User: Which surface of the YolD-like protein from Paenibacillus pini does this antibody Fv cover?

Target: MQNKDSRVKPIIDEQQWQLVEEALGSSFRERVRVTLIIFDPFEDKQLSGVVTTVNTHLKEIKLSYDDDFSWIKFSDILSAYT

Starting design: VH: QVQLVQSGAEVKKPGSSVKVSCKASGYTKGFNEMHWVRQAPGQGLEWMGWILINFEDTQYNEKFKGRVTITADKSTSTAYMELSSLRSEDTAVYYCARLIDNSLYWGQGTTVTVSS VL: DIQMTQSPSSLSASVGDRVTITCKASQNIDSYLAWYQQKPGKAPKSLISSASTLQSGVPSRFSGSGSGTDFTLTISSLQPEDFATYFCQQSYSDTYTFGQGTKVEIK

Modelled complex:
Amino acid sequence: MQNKDSRVKPIIDEQQWQLVEEALGSSFRERVRVTLIIFDPFEDKQLSGVVTTVNTHLKEIKLSYDDDFSWIKFSDILSAYT
Amino acid sequence: QVQLVQSGAEVKKPGSSVKVSCKASGYTKGFNEMHWVRQAPGQGLEWMGWILINFEDTQYNEKFKGRVTITADKSTSTAYMELSSLRSEDTAVYYCARLIDNSLYWGQGTTVTVSS
Amino acid sequence: DIQMTQSPSSLSASVGDRVTITCKASQNIDSYLAWYQQKPGKAPKSLISSASTLQSGVPSRFSGSGSGTDFTLTISSLQPEDFATYFCQQSYSDTYTFGQGTKVEIK
């Protein structure tokens, strides 16, 4: 359940968007791990994996781990680094 | 305000290749998705393929698969389309177009004429 | 591939007429449909995205509607500058397709 003071998604600037996009691209092209900071209404989440798929229709990326994966909406990503 | 500027017109002989460039200016959020579309004289629009520039991921219309190569140079914000084994029926205006908010925003077009 | 079929292929109309162009998709594309205007010798210009969202700088006489498989572009009062060819386009799948175009001629 959300509390009444849950956070709203921050607006990140153009420079931060470019850094996120570059990190995702590098992970996809080079098959290297990327660490993502992902918005959550209560507390930011951190996930690490390799970007293995991009769904341009849904604006999502597939972040793959050794034996599992997550679909991450691009709009939820606050920062990314390899 | 995204602006796309394409390379100049080309006249080519059958069997040769052409490489058209498309330089983008202005930033847009989201995936850097660039499309290539051609239009033969008096005809409709024919989608050729796209590239996600930051991912170097591509998709091609099966009609052109094997003859078309779409690439990009992220450092210069330039996309390229190369069409090989040209024939007279490849005579067309070739457009690049950037996908923004589910709509394409088009370059000025590059006329490619294939003739003996 | 998703086929996009426009109707009619061409039409003649007078200034002030209400013009309706339809676009039918061979399968459900939700609202992932855009409309473009192309004048002779020029690149296509975006009119409407997401079936009904009017693009910046496009006159309010243009409107779009529909979802699923059946879509409509309407020009409520045709102006002399509206004679052009109009194309619909789906972005639902990874492989984009255009309708064959509708040429609007002023009578």

Reply: It covers a helical face of the target, from Glu14 to Arg29, plus the neighboring Val54, Thr56, His57, Lys59 and Phe74. Numbering is sequential along each chain. All structures and binding effects here are computed, not measured.

User: VH Asn32 grazes target Glu21, and VL Tyr92 grazes target His57. What does VH Asn32Asp + VL Tyr92Leu do?

Reply: The pair is predicted to be tolerated, without gain, so the starting design stays. VH Asp32 has no stable contact, while VL Leu92 hydrogen-bonds to His57 through backbone.

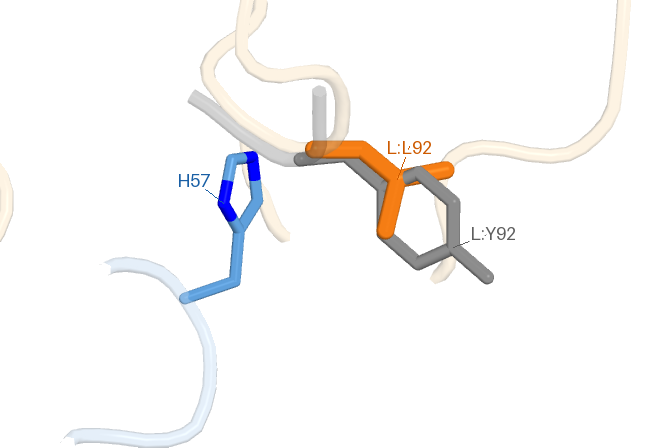
VL Tyr92Leu near His57, with the old side chain gray, the new one orange and target residues blue. In every panel, a dashed line is a polar contact in that particular model; some don't hold up in repeat predictions, and the text doesn't count them.

User: What about VH Asn102Asp, in CDR-H3, where asparagine has no lasting contact?

Reply: It outperforms the start in silico and becomes the best design so far. Aspartate forms a salt bridge with target Lys59, probably helping by adding a complementary charge with little change in shape.

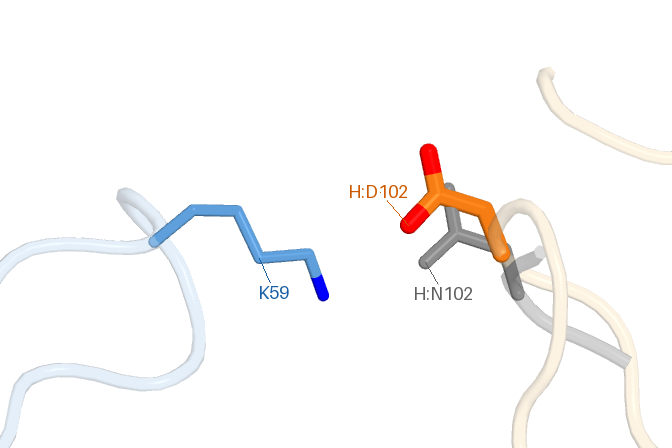
VH Asn102Asp near target Lys59.

User: VH Gly30 has a backbone hydrogen bond with target Glu21, and VH Phe55 rests on target Leu24, Gly25, Phe28 and Val54. How does VH Gly30Asp + Phe55His fare?

Reply: It is predicted to be severely damaging, and no reliable binding arrangement emerges. An acid near Glu21 or a polar ring on that hydrophobic patch could be responsible.

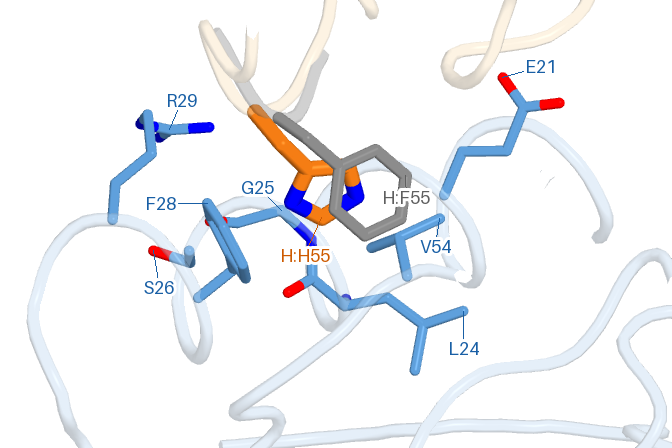
VH Phe55His, overlaid on the earlier design's pose, with target Leu24, Gly25, Phe28 and Val54.

User: And VH Leu99Glu, replacing a leucine that makes no consistent contact?

Reply: In silico it is level with the best design so far and is not kept. Glutamate finds no steady partner either.

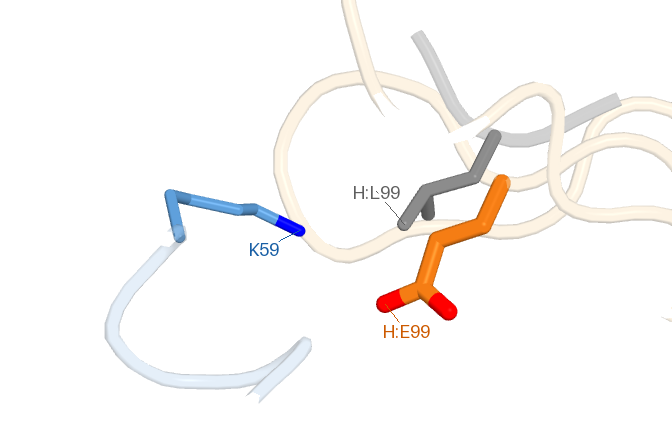
VH Leu99Glu with target Lys59.

User: Next is VH Phe55Trp + VL Tyr32Thr. The phenylalanine covers the hydrophobic patch, and the tyrosine lies against target His57.

Reply: This design underperforms in silico. Tryptophan reaches further, to target Val51 and Ile61, but threonine loses His57 and several other contacts disappear. Crowding or the lost packing may explain it.

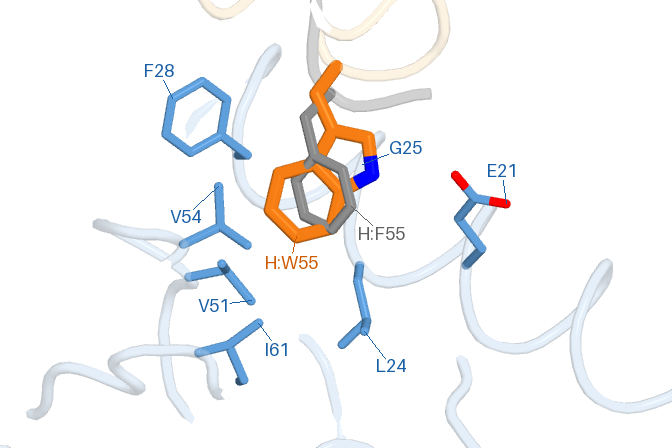
VH Phe55Trp among target Leu24, Phe28, Val51, Val54 and Ile61.

User: VH Glu56 packs against target Arg29, and VL Tyr92 now has a backbone hydrogen bond with target His57. What about VH Glu56Asp + VL Tyr92His?

Reply: Together they are predicted to be damaging. Histidine keeps the bond and adds packing, while the shorter aspartate hardly reaches Arg29, a possible cause.

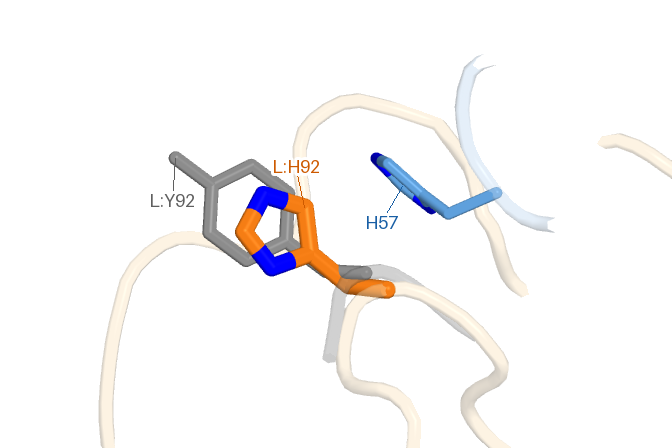
VL Tyr92His beside target His57.

User: What happens with VL Tyr32Met alone, replacing the ring against target His57?

Reply: It underperforms in silico. Methionine only brushes His57, and VH loses some packing too. A firm contact with that histidine seems to matter.

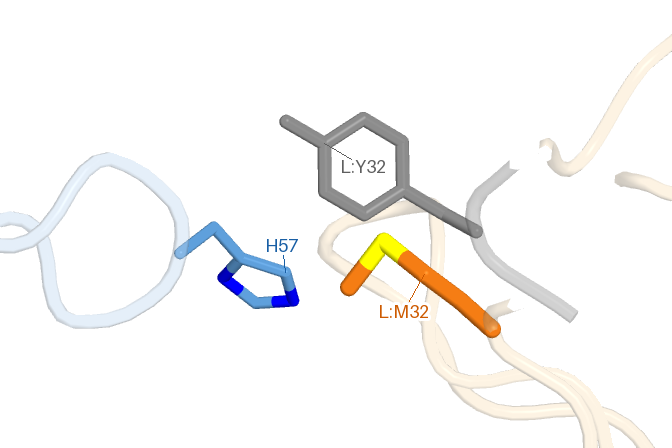
VL Tyr32Met beside target His57.

User: VH Lys29 leans on target Trp17, and VH Asp57 on target Phe28. How about VH Lys29Pro + Asp57Lys?

Reply: The substitutions are predicted to be tolerated, with no advantage, and are left behind. Proline merely skims target Glu21. Lysine still packs against Phe28, suggesting that this contact depends little on charge.

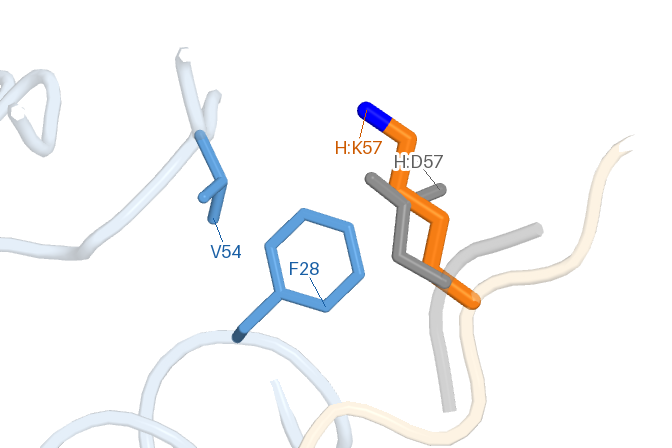
VH Asp57Lys with target Phe28 and Val54.

User: VH Tyr27 touches target Glu14, Trp17, Gln18 and Glu21, and both it and the VH Gly30 backbone hydrogen-bond to Glu21. What does VH Tyr27Leu + Gly30Arg do?

Reply: The combination is predicted to be damaging. Leucine retains only Gln18, arginine grazes Trp17 and Glu21, and the salt bridge to target Lys59 is lost. The loop may sit differently.

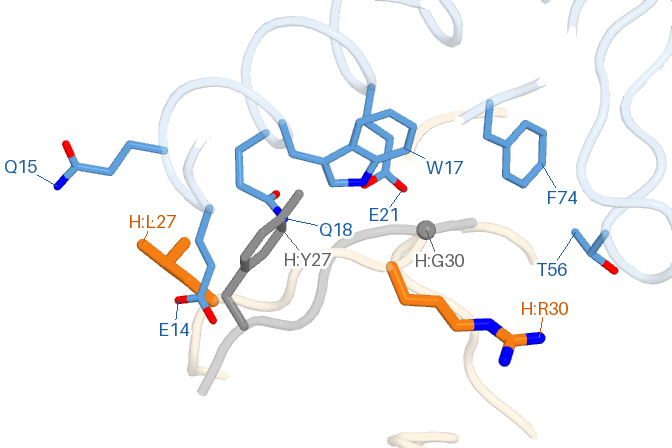
VH Tyr27Leu + Gly30Arg with target Glu14, Trp17, Gln18 and Glu21.

User: And VH Glu56Val, where glutamate lies along target Arg29?

Reply: The design underperforms in silico, although valine still packs there. Considering the aspartate design too, this position may need both length and negative charge.

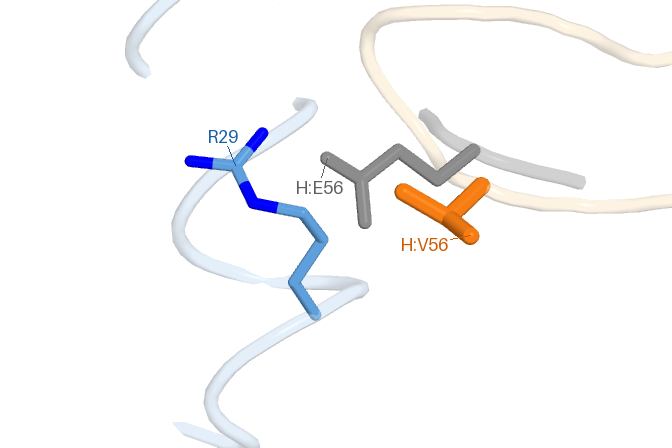
VH Glu56Val beside target Arg29.

User: Consider VH Tyr27Phe + Leu52Val. The tyrosine spans target Glu14 to Glu21, and the leucine covers target Val54 and Thr56.

Reply: That pairing is predicted to be damaging. Phenylalanine keeps Glu14 and Gln18 but loses Trp17 and Glu21, valine scarcely reaches its partners, and the Lys59 salt bridge goes again. Any of these losses could contribute.

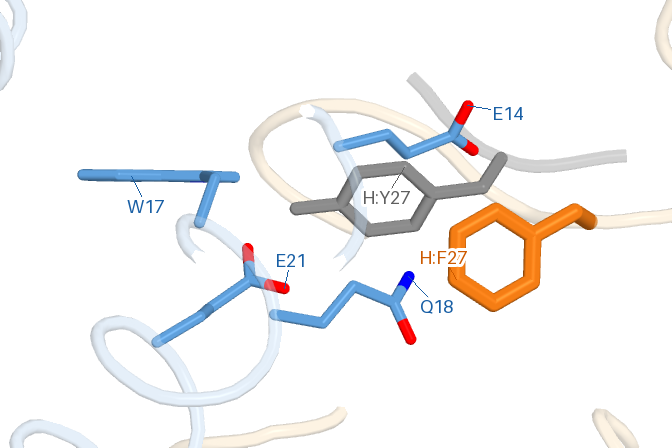
VH Tyr27Phe with target Glu14, Trp17, Gln18 and Glu21.

User: VH Asp57 sits against target Phe28, and VL Ser91 lightly touches target His57. What about VH Asp57Trp + VL Ser91Asn?

Reply: It underperforms by a wide margin in silico. Tryptophan adds packing with target Val54, and asparagine gains a backbone hydrogen bond with His57, so the contacts do not explain the drop.

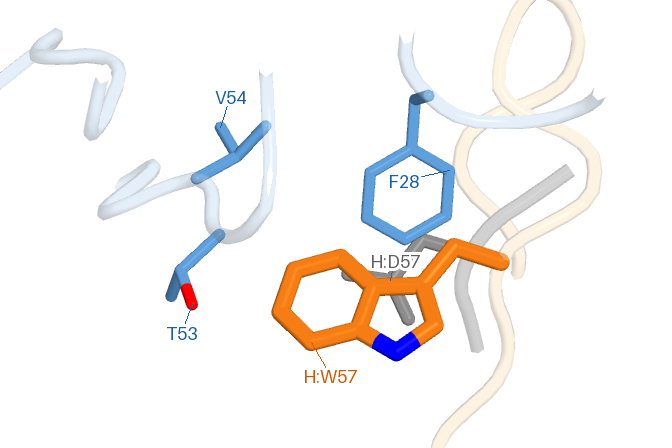
VH Asp57Trp with target Phe28, Thr53 and Val54.

User: VH Lys29 contacts target Trp17, while VH Asn54 hydrogen-bonds to target Glu21 and, through backbone, target Arg29. How does VH Lys29Arg + Asn54Tyr do?

Reply: It is predicted to be advantageous and is now the best design so far. The arginine only brushes Trp17. Tyrosine keeps the backbone bond and packs against target Glu21 and Glu22. That broader coverage may help, though neither substitution appears alone.

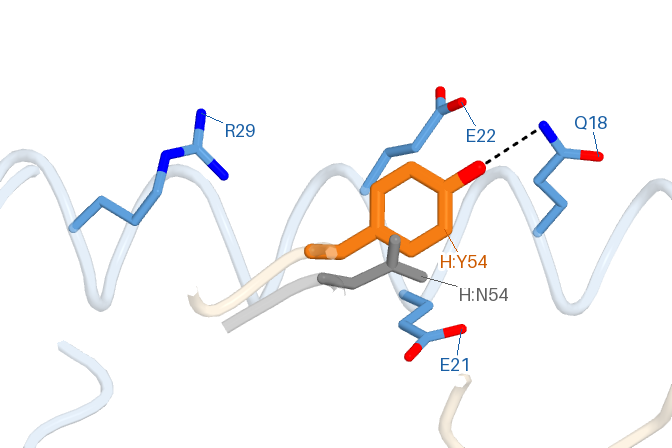
VH Asn54Tyr with target Gln18, Glu21, Glu22 and Arg29.

User: VH Phe31 now touches target Glu21, Val54, Ile61 and Phe74, and VL Tyr92 both packs against and bonds to target His57. What of VH Phe31Leu + VL Tyr92Ser?

Reply: This design outperforms the best so far in silico and replaces it. Leucine keeps only Glu21 and Phe74, and serine only the backbone hydrogen bond. The contacts leave the gain unexplained, but neither ring seems necessary.

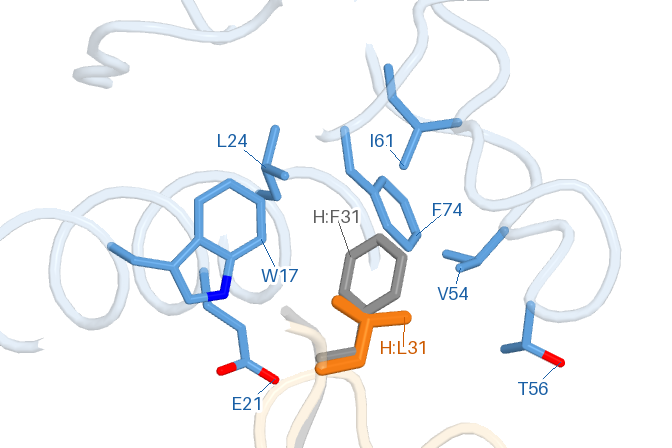
VH Phe31Leu with target Glu21, Val54, Ile61 and Phe74.

User: What about VH Leu31Val + Asn32Gly? The leucine touches target Glu21 and Phe74, and the asparagine now packs against Glu21, with side-chain and backbone hydrogen bonds.

Reply: The pair is predicted to be highly damaging. Valine retains just Phe74, and glycine just the backbone bond. Stripping two side-chain contacts from Glu21 is a plausible cause.

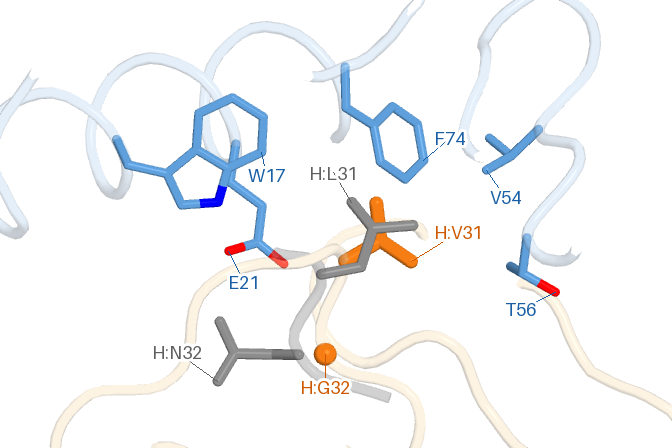
VH Leu31Val + Asn32Gly with target Glu21 and Phe74.

User: VH Tyr27 now rests on target Glu14 and Gln18, and VL Tyr32 on target His57. How does VH Tyr27Lys + VL Tyr32Asp fare?

Reply: It is predicted to be advantageous and becomes the best design so far. Lysine hardly touches Glu14, but its charge may suit this acidic helix. Aspartate maintains the His57 packing that threonine and methionine did not. Their separate contributions are unknown.

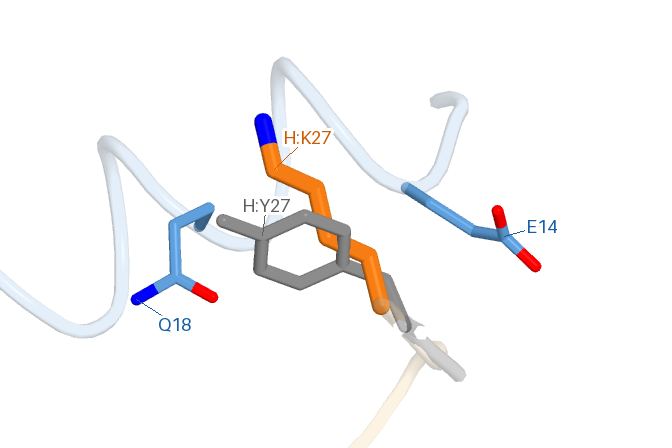
VH Tyr27Lys with target Glu14 and Gln18.

User: VH Tyr54 contacts target Glu21, Glu22 and Arg29 and now hydrogen-bonds to target Gln18. VL Ser91 has a backbone bond with target His57. What about VH Tyr54Leu + VL Ser91Ala?

Reply: In silico it underperforms heavily. Leucine loses the Gln18 bond, alanine only grazes His57, and VH Asn32 lets go of Glu21. Losing these polar contacts probably contributes.

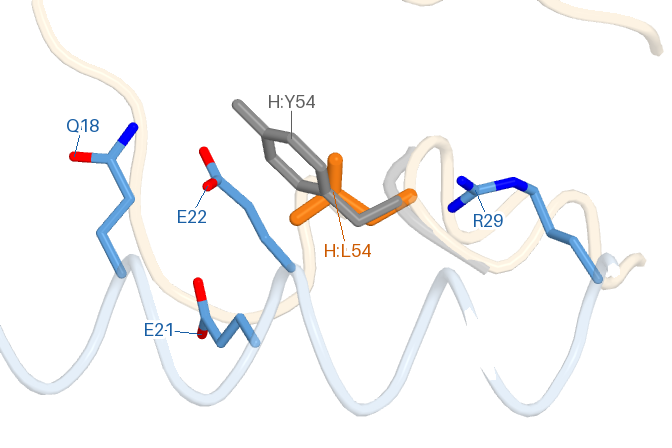
VH Tyr54Leu with target Gln18, Glu21, Glu22 and Arg29.

User: Which design is best overall?

Reply: The one carrying VH Tyr27Lys + Lys29Arg + Phe31Leu + Asn54Tyr + Asn102Asp and VL Tyr32Asp + Tyr92Ser. It far outperforms the start in silico, with a confidently predicted interface.

Final design: VH: QVQLVQSGAEVKKPGSSVKVSCKASGKTRGLNEMHWVRQAPGQGLEWMGWILIYFEDTQYNEKFKGRVTITADKSTSTAYMELSSLRSEDTAVYYCARLIDDSLYWGQGTTVTVSS VL: DIQMTQSPSSLSASVGDRVTITCKASQNIDSDLAWYQQKPGKAPKSLISSASTLQSGVPSRFSGSGSGTDFTLTISSLQPEDFATYFCQQSSSDTYTFGQGTKVEIK

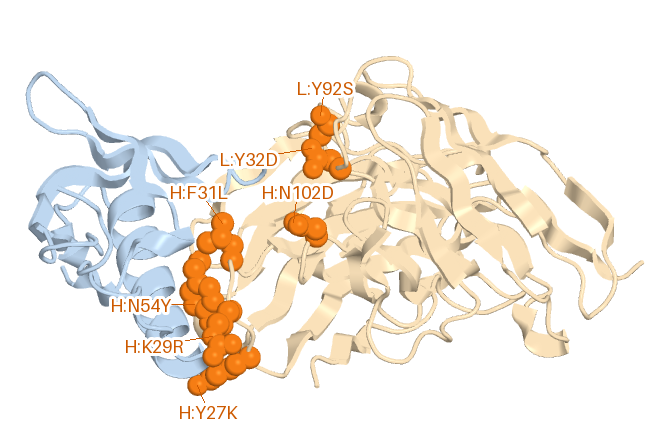
The final complex, with the target pale blue, the binder pale orange and side chains differing from the start as orange spheres.

User: What does this target want from a binder?

Reply: The predictions favor an acid at VH 102 for target Lys59 and glutamate at VH 56 beside target Arg29, both supported by single substitutions. Paired substitutions point, less certainly, to VH Leu31, Asn32 and Tyr54 around target Glu21, and basic residues at VH 27 and 29 near target Glu14. Hydrophobic VH Phe55 and Leu52 cover the patch around target Phe28 and Val54. Target His57 is held by packing from VL Asp32 and backbone hydrogen bonds from VL Ser91 and Ser92.

The predictions disfavor shortening VH 56 or loosening the His57 contact. Designs that replace VH Gly30, VH Phe55 or VL Ser91, or trim the side chains around Glu21, also fare worse, though always with two changes at once. Extra contacts alone do not reliably improve predicted binding.